Student: This nanobody covers a hydrophobic patch and an adjoining arginine-rich stretch of helix on a polyketide cyclase from Sphingomonadales.

The target is MRVSSVFEADPQRVWDLVRRSDTLDFVASPILAFHPHDGAFPETWAGGRYRASLRLFGIIPLGSQTIGIEFPEGAEGMVLRDNGSGHLAKTWDHWIFIRPAPGGRTHYTDRIDVAAGILTPFVLAFARFFYAHRQRRWRRLLRG

The starting binder is EVQLVESGGGLVQAGGSLRLSCVASGITSSSIAMAWYRQPPGNERDWVATIFFGLPYYADSVKGRFTVSRDNAKNTLYLQMNSLEPEDTATYYCWDGDYDIWGQGTLVTVSS

Here is the predicted structure of the unmutated complex.
């Protein structure tokens, strides 16, 4: 599954922001909240695995999720991968592609591979809505 | 331009009822997610209830007393509030998740 937008910002600014952990909080709000199990997330994502509890609308527990941050070697351009897993979705493999667009803008793509067994169609419907929401939140973040 | 306008707030005695409305204008299709939040005086904004993919969800503090519903033909979200308590006193805000917009709020005051 893919969701893409063109942002009115240069690719380096989008890349700097996507690597910040508070960007996750901003773009997921208010649909999902991430509560780290081991203190706080680092200010800037490092490669590694981070456990978190998910809350729908900030309150409803959705179980644990592992955030698996990777910066793939050999990838062209600015690429961040969250190769995650959790209680409801055994695979939540999320790729972010940040590429130049005409006029100094950014072509931003979320690619998501989900495996949740019998629940996969429902999780995909949620994911399509959630990542479209995230990209609308990105536009708000980039305006100020 | 999409705008949300809440109405139906006011002063009510404890145990009473109110129905809030949130009218979405400038929308051409029904939103997947719409919600009610509230901000008690001097406190943070708290989630109250959501319609998400046509199904209602509630905070524990309001379950059984509040009912969220939506009229898709009118692009209107409702919150039926029964058995009101003084702790329900807050400004109630509507949120549309498809546009990520908030209304200006409607004040609900519950007197004891």

Tutor: All structures and outcomes here are computed, with a model's rating of the interface standing in for measurement. Numbering is sequential along each chain, without an antibody scheme.

Student: What happens in the first trial, with F52V and F53Y in CDR2 and D100N in CDR3?

Tutor: It ranks lower than the start. The binder's phenylalanines lie against target Phe57, Ala125, Phe126 and Phe129, and its Asp100 forms salt bridges with target Arg137 and Arg140. The variant has no reliable pose; lost packing or lost charge could be responsible.

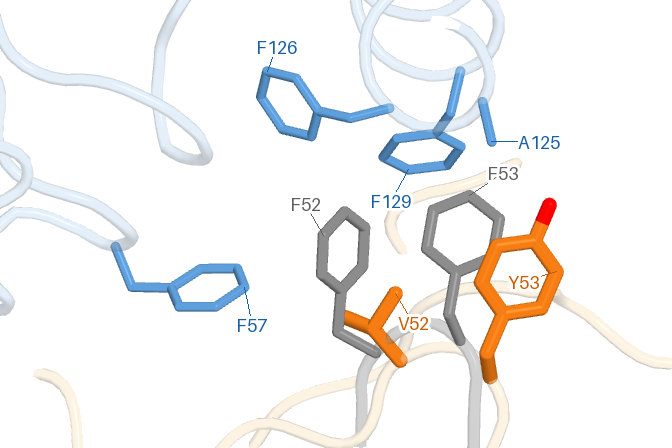
F52V and F53Y overlaid on the earlier pose, with old side chains gray, new ones orange, and target Phe57, Phe126 and Phe129 blue. These views use one predicted model apiece and draw its polar contacts as dashes; the description keeps to bonds found in a majority of the models.

Student: And W95L, in CDR3?

Tutor: It is predicted to weaken binding. Binder Trp95 rests on the target's loop at Pro30 and Ile31. Leucine may be too small to replace it, though its placement is uncertain.

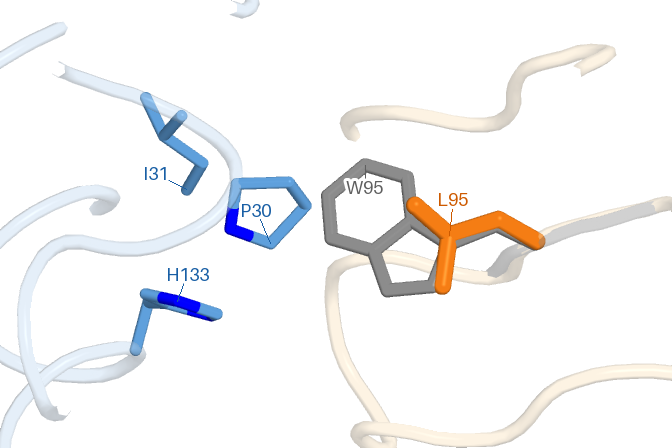
W95L overlaid on the earlier pose, near target Pro30 and Ile31.

Student: What does I32H do in CDR1?

Tutor: It is predicted to be harmless, but the start remains the current lead. Histidine touches target Phe129 as isoleucine does, and binder Asp98 also reaches that ring, with no evident benefit.

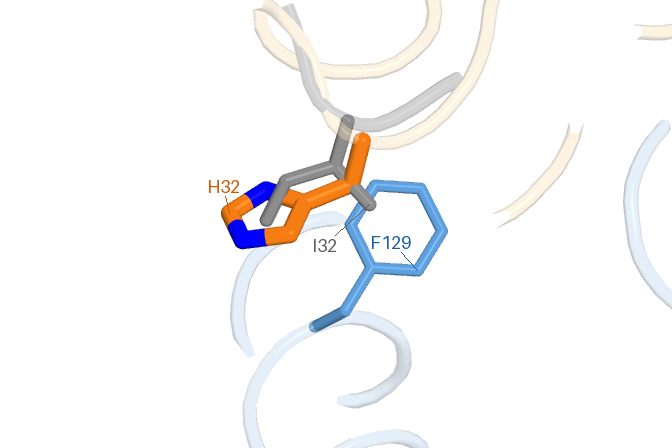
I32H beside target Phe129.

Student: How about A33W next door?

Tutor: That underperforms in silico. Binder Ala33 sits against target Phe129, where a bulky, rigid indole probably cannot fit. No dependable pose emerges.

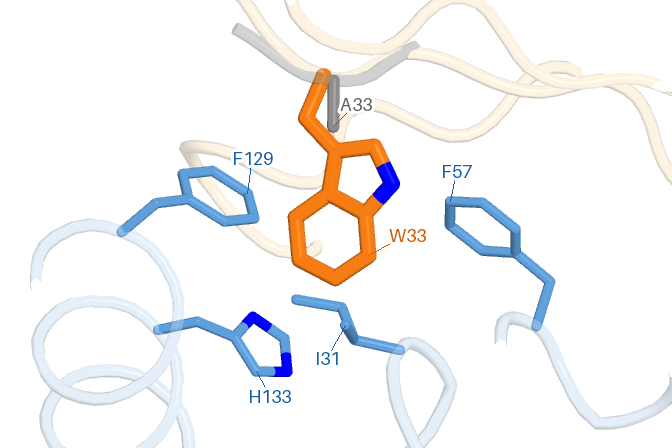
A33W on the earlier pose, among target Ile31, Phe57 and Phe129.

Student: What about F53W with D98Q?

Tutor: The pair is inferior by the score. Binder Phe53 lies on target Ala125 and Phe126, while binder Asp98 makes a backbone hydrogen bond with target Arg136. The new contacts are uncertain, and neither substitution can be singled out.

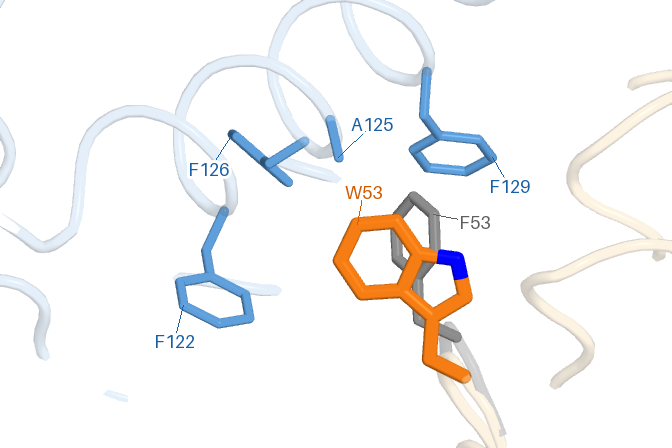
F53W near target Ala125, Phe126 and Phe129.

Student: How do I32N, F52L and Y99E fare together?

Tutor: They rank higher and become the current lead. Binder Asn32 still meets target Phe129, as does Leu52, which in this pose gives up target Phe57 and Phe126. Binder Glu99, like the tyrosine, only grazes target Arg136. Its charge may suit the nearby arginines, but the contacts do not explain the gain.

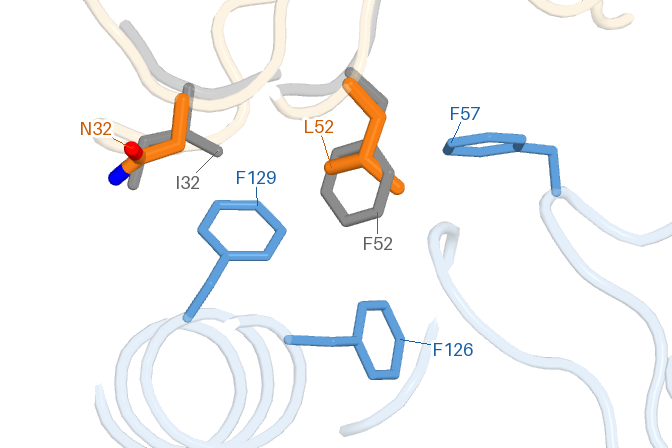
I32N and F52L with target Phe57, Phe126 and Phe129.

Student: And G97F with D100I, both in CDR3?

Tutor: They are predicted to weaken binding greatly. In the current lead, Gly97 has a backbone hydrogen bond to target Arg136, and Asp100 pairs with the neighbouring arginines. A ring may crowd the helix, and isoleucine cannot form salt bridges. The variant cannot be placed with confidence.

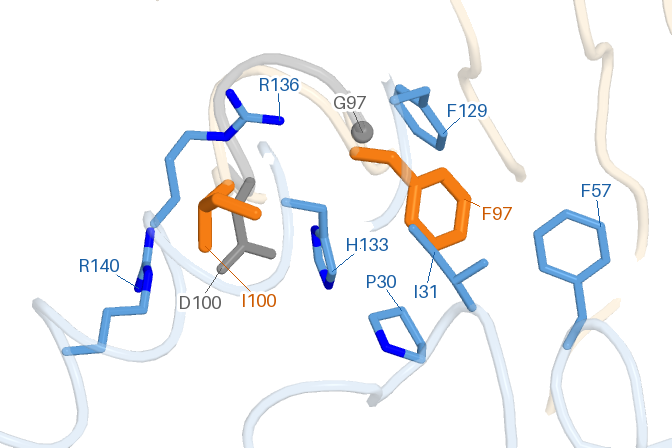
G97F and D100I on the earlier pose, near target His133, Arg136 and Arg140.

Student: What comes of Y57F in CDR2 with D98N?

Tutor: This trial outperforms the current lead in silico, so both substitutions stay. Binder Phe57 keeps the contact with target Ile60, a nonpolar partner with no use for a hydroxyl. Binder Asn98 retains the backbone bond to target Arg136 and adds packing against Phe129, while binder Gly97 gains a backbone bond to target His133. Either substitution could account for the gain.

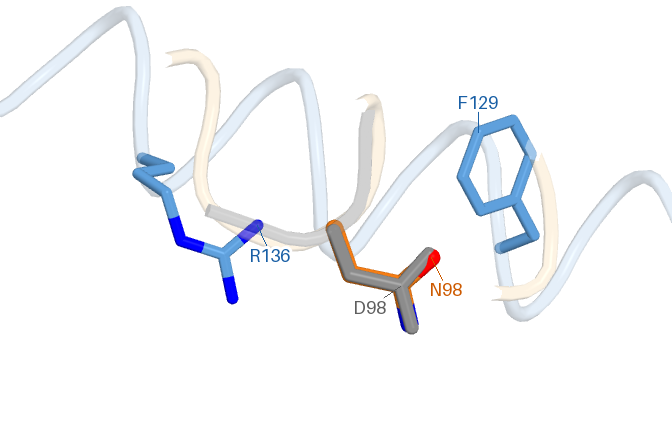
D98N with target Phe129 and Arg136.

Student: What does W95L do in this background?

Tutor: It ranks far lower, again without a trustworthy pose. The target's Pro30 and Ile31 lose their tryptophan partner, and since proline packs well against aromatic faces, the missing ring is a plausible cause.

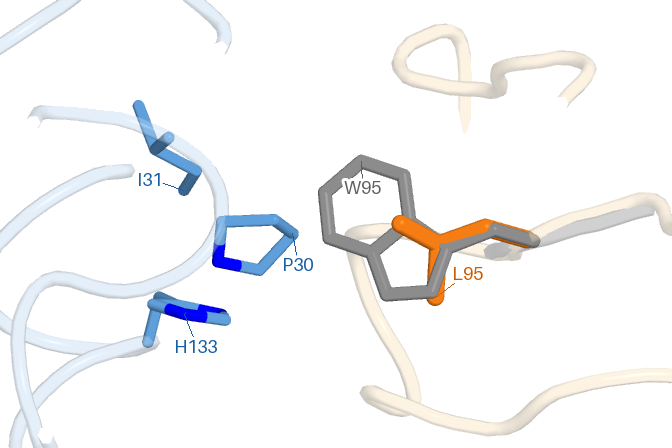
W95L superimposed on the earlier pose, by target Pro30, Ile31 and His133.

Student: And N32G, N98V and E99D?

Tutor: Together they are predicted to be very harmful. The binder's Asn32 and Asn98 both touch target Phe129, and its Glu99 lies near target Arg136. Glycine and branched valine might alter the loops' shapes, but the pose is too uncertain to tell.

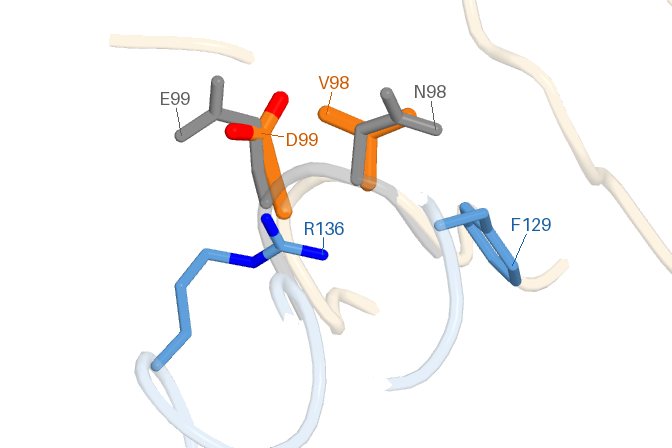
N98V and E99D near target Phe129 and Arg136.

Student: What about N32D alone?

Tutor: It ranks about level and is not kept. Aspartate maintains the contact with target Phe129, and binder Tyr37 picks up target Pro30. Binder position 32 seems fairly tolerant.

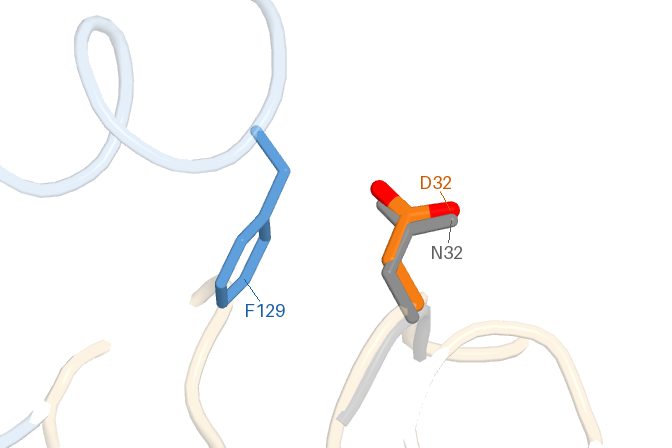
N32D against target Phe129.

Student: How does W95Y compare?

Tutor: It is predicted to strengthen binding and joins the current lead. Tyrosine keeps target Pro30 but lets go of Ile31. Binder Tyr37 gains contact with that proline, and binder Asp100 shifts its packing from target His133 to Arg137. A smaller ring may let the binder settle while preserving the aromatic face that leucine lacks.

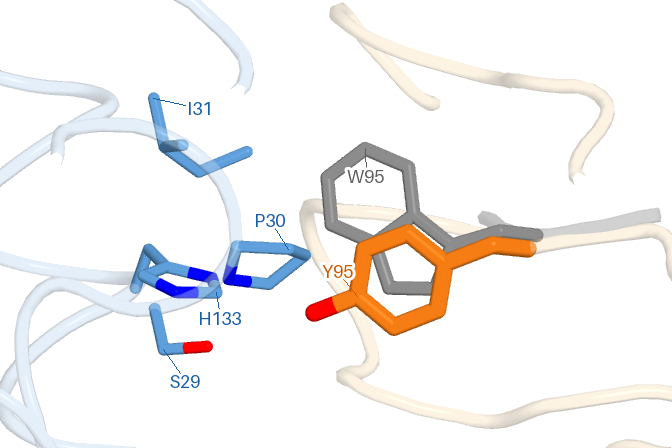
W95Y with target Ser29, Pro30 and Ile31.

Student: What follows from N32H, G97R and D100I?

Tutor: That variant is far inferior by the score, with no credible pose. It removes binder Asp100's salt bridges and replaces Gly97, whose backbone bonds to target His133, with a large cation near the target's arginines. Those look likelier causes than the histidine, which is tolerated in the starting design.

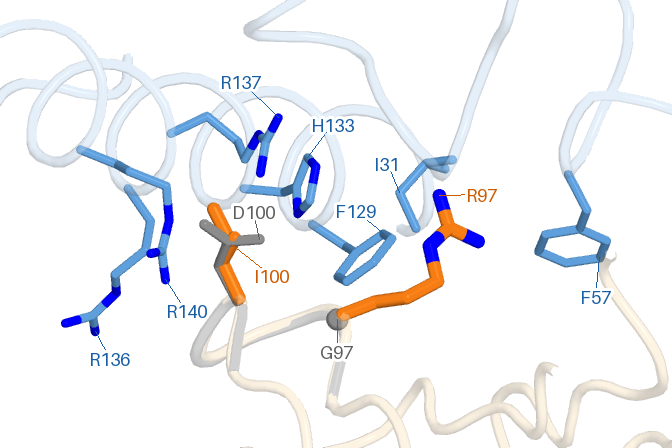
G97R and D100I on the earlier pose, facing target His133, Arg136, Arg137 and Arg140.

Student: And F53R, F57I and N98G?

Tutor: They underperform badly in silico. Binder Phe53 covers target Ala125, Phe126 and Phe129; binder Phe57 meets the target's own Phe57 and Ile60; and binder Asn98 touches target Phe129. Adding charge and trimming side chains probably spoils this packing, though the new arrangement is unresolved.

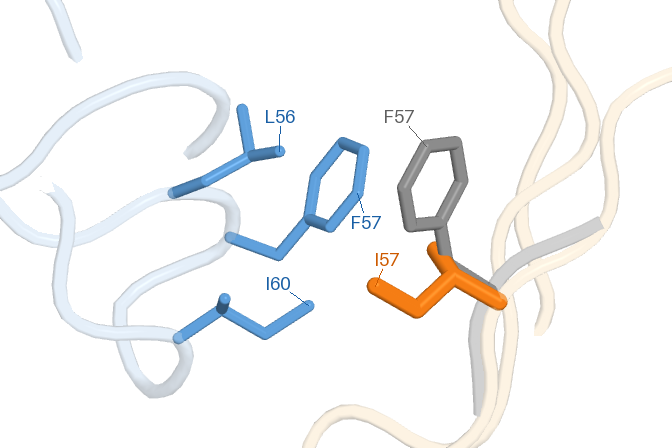
F57I on the earlier pose, beside target Leu56, Phe57 and Ile60.

Student: What does A33M do?

Tutor: It is predicted to be helpful and is carried forward. Where alanine touches only target Phe129, methionine also reaches Ile31 and Phe57. Its flexible chain seems to fill a hydrophobic space that tryptophan cannot enter comfortably.

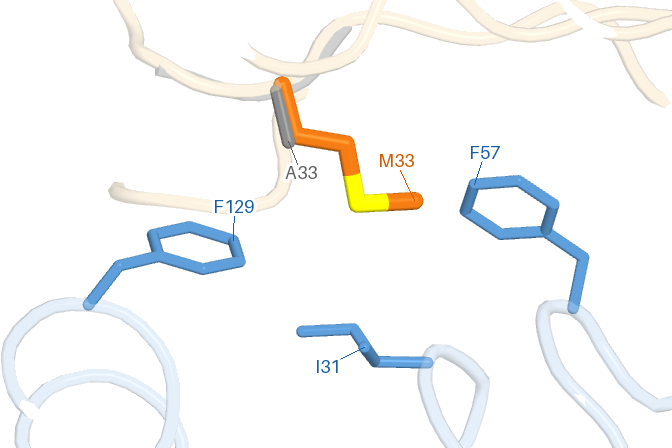
A33M among target Ile31, Phe57 and Phe129.

Student: How about L52F, F57Y and D100W?

Tutor: The combination ranks much lower and has no reliable pose. Binder positions 52 and 57, both on the hydrophobic patch, revert to their starting residues. Suspicion therefore falls on D100W, which trades salt bridges to target Arg137 and Arg140 for bulk, although this trial does not isolate it.

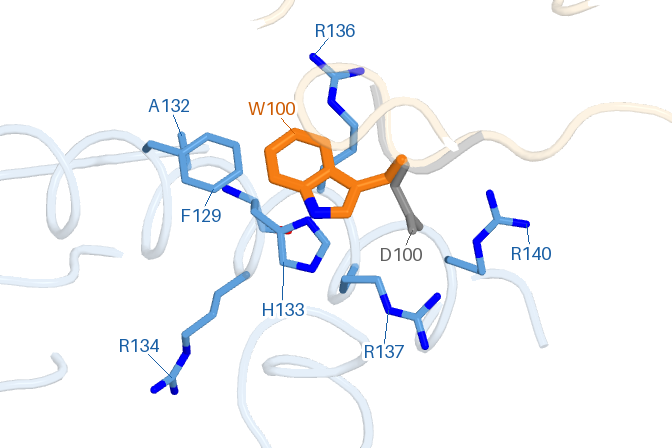
D100W on the earlier pose, near target His133, Arg137 and Arg140.

Student: Which design comes out best overall?

Tutor: The one carrying I32N, A33M, F52L, Y57F, W95Y, D98N and Y99E. It ranks far higher than the start, and its interface is confidently predicted.

Its sequence is EVQLVESGGGLVQAGGSLRLSCVASGITSSSNMMAWYRQPPGNERDWVATILFGLPFYADSVKGRFTVSRDNAKNTLYLQMNSLEPEDTATYYCYDGNEDIWGQGTLVTVSS

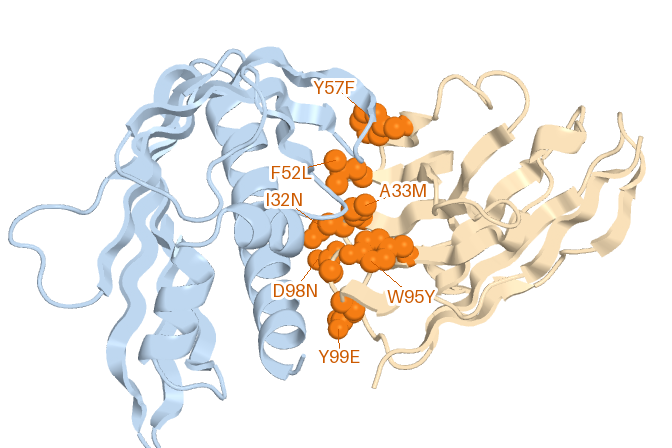
The final complex, with the target pale blue, the binder pale orange and side chains changed from the start as orange spheres.

Student: So what does this target want from a binder?

Tutor: The predictions favor nonpolar cover for the hydrophobic patch. The binder's Met33, Leu52 and Phe53 gather around target Phe129, joined by its Asn32 and Asn98. Its Trp47, Thr50 and Phe57 cover the target's stretch from Phe57 to Ile60. Target Pro30 is best served by an aromatic at binder position 95, preferably tyrosine, alongside Tyr37.

Along the basic helix, they favor acids and backbone hydrogen bonds. In the final model, binder Glu99 pairs with target Arg136, binder Asp100 with Arg137 and Arg140, and binder Gly97 and Asn98 make backbone bonds with His133 and Arg136, respectively.

In the binder, they disfavor tryptophan at 33 and leucine at 95. Replacing its Phe53, Gly97 or Asp100 also looks risky, though that evidence comes only from combined substitutions.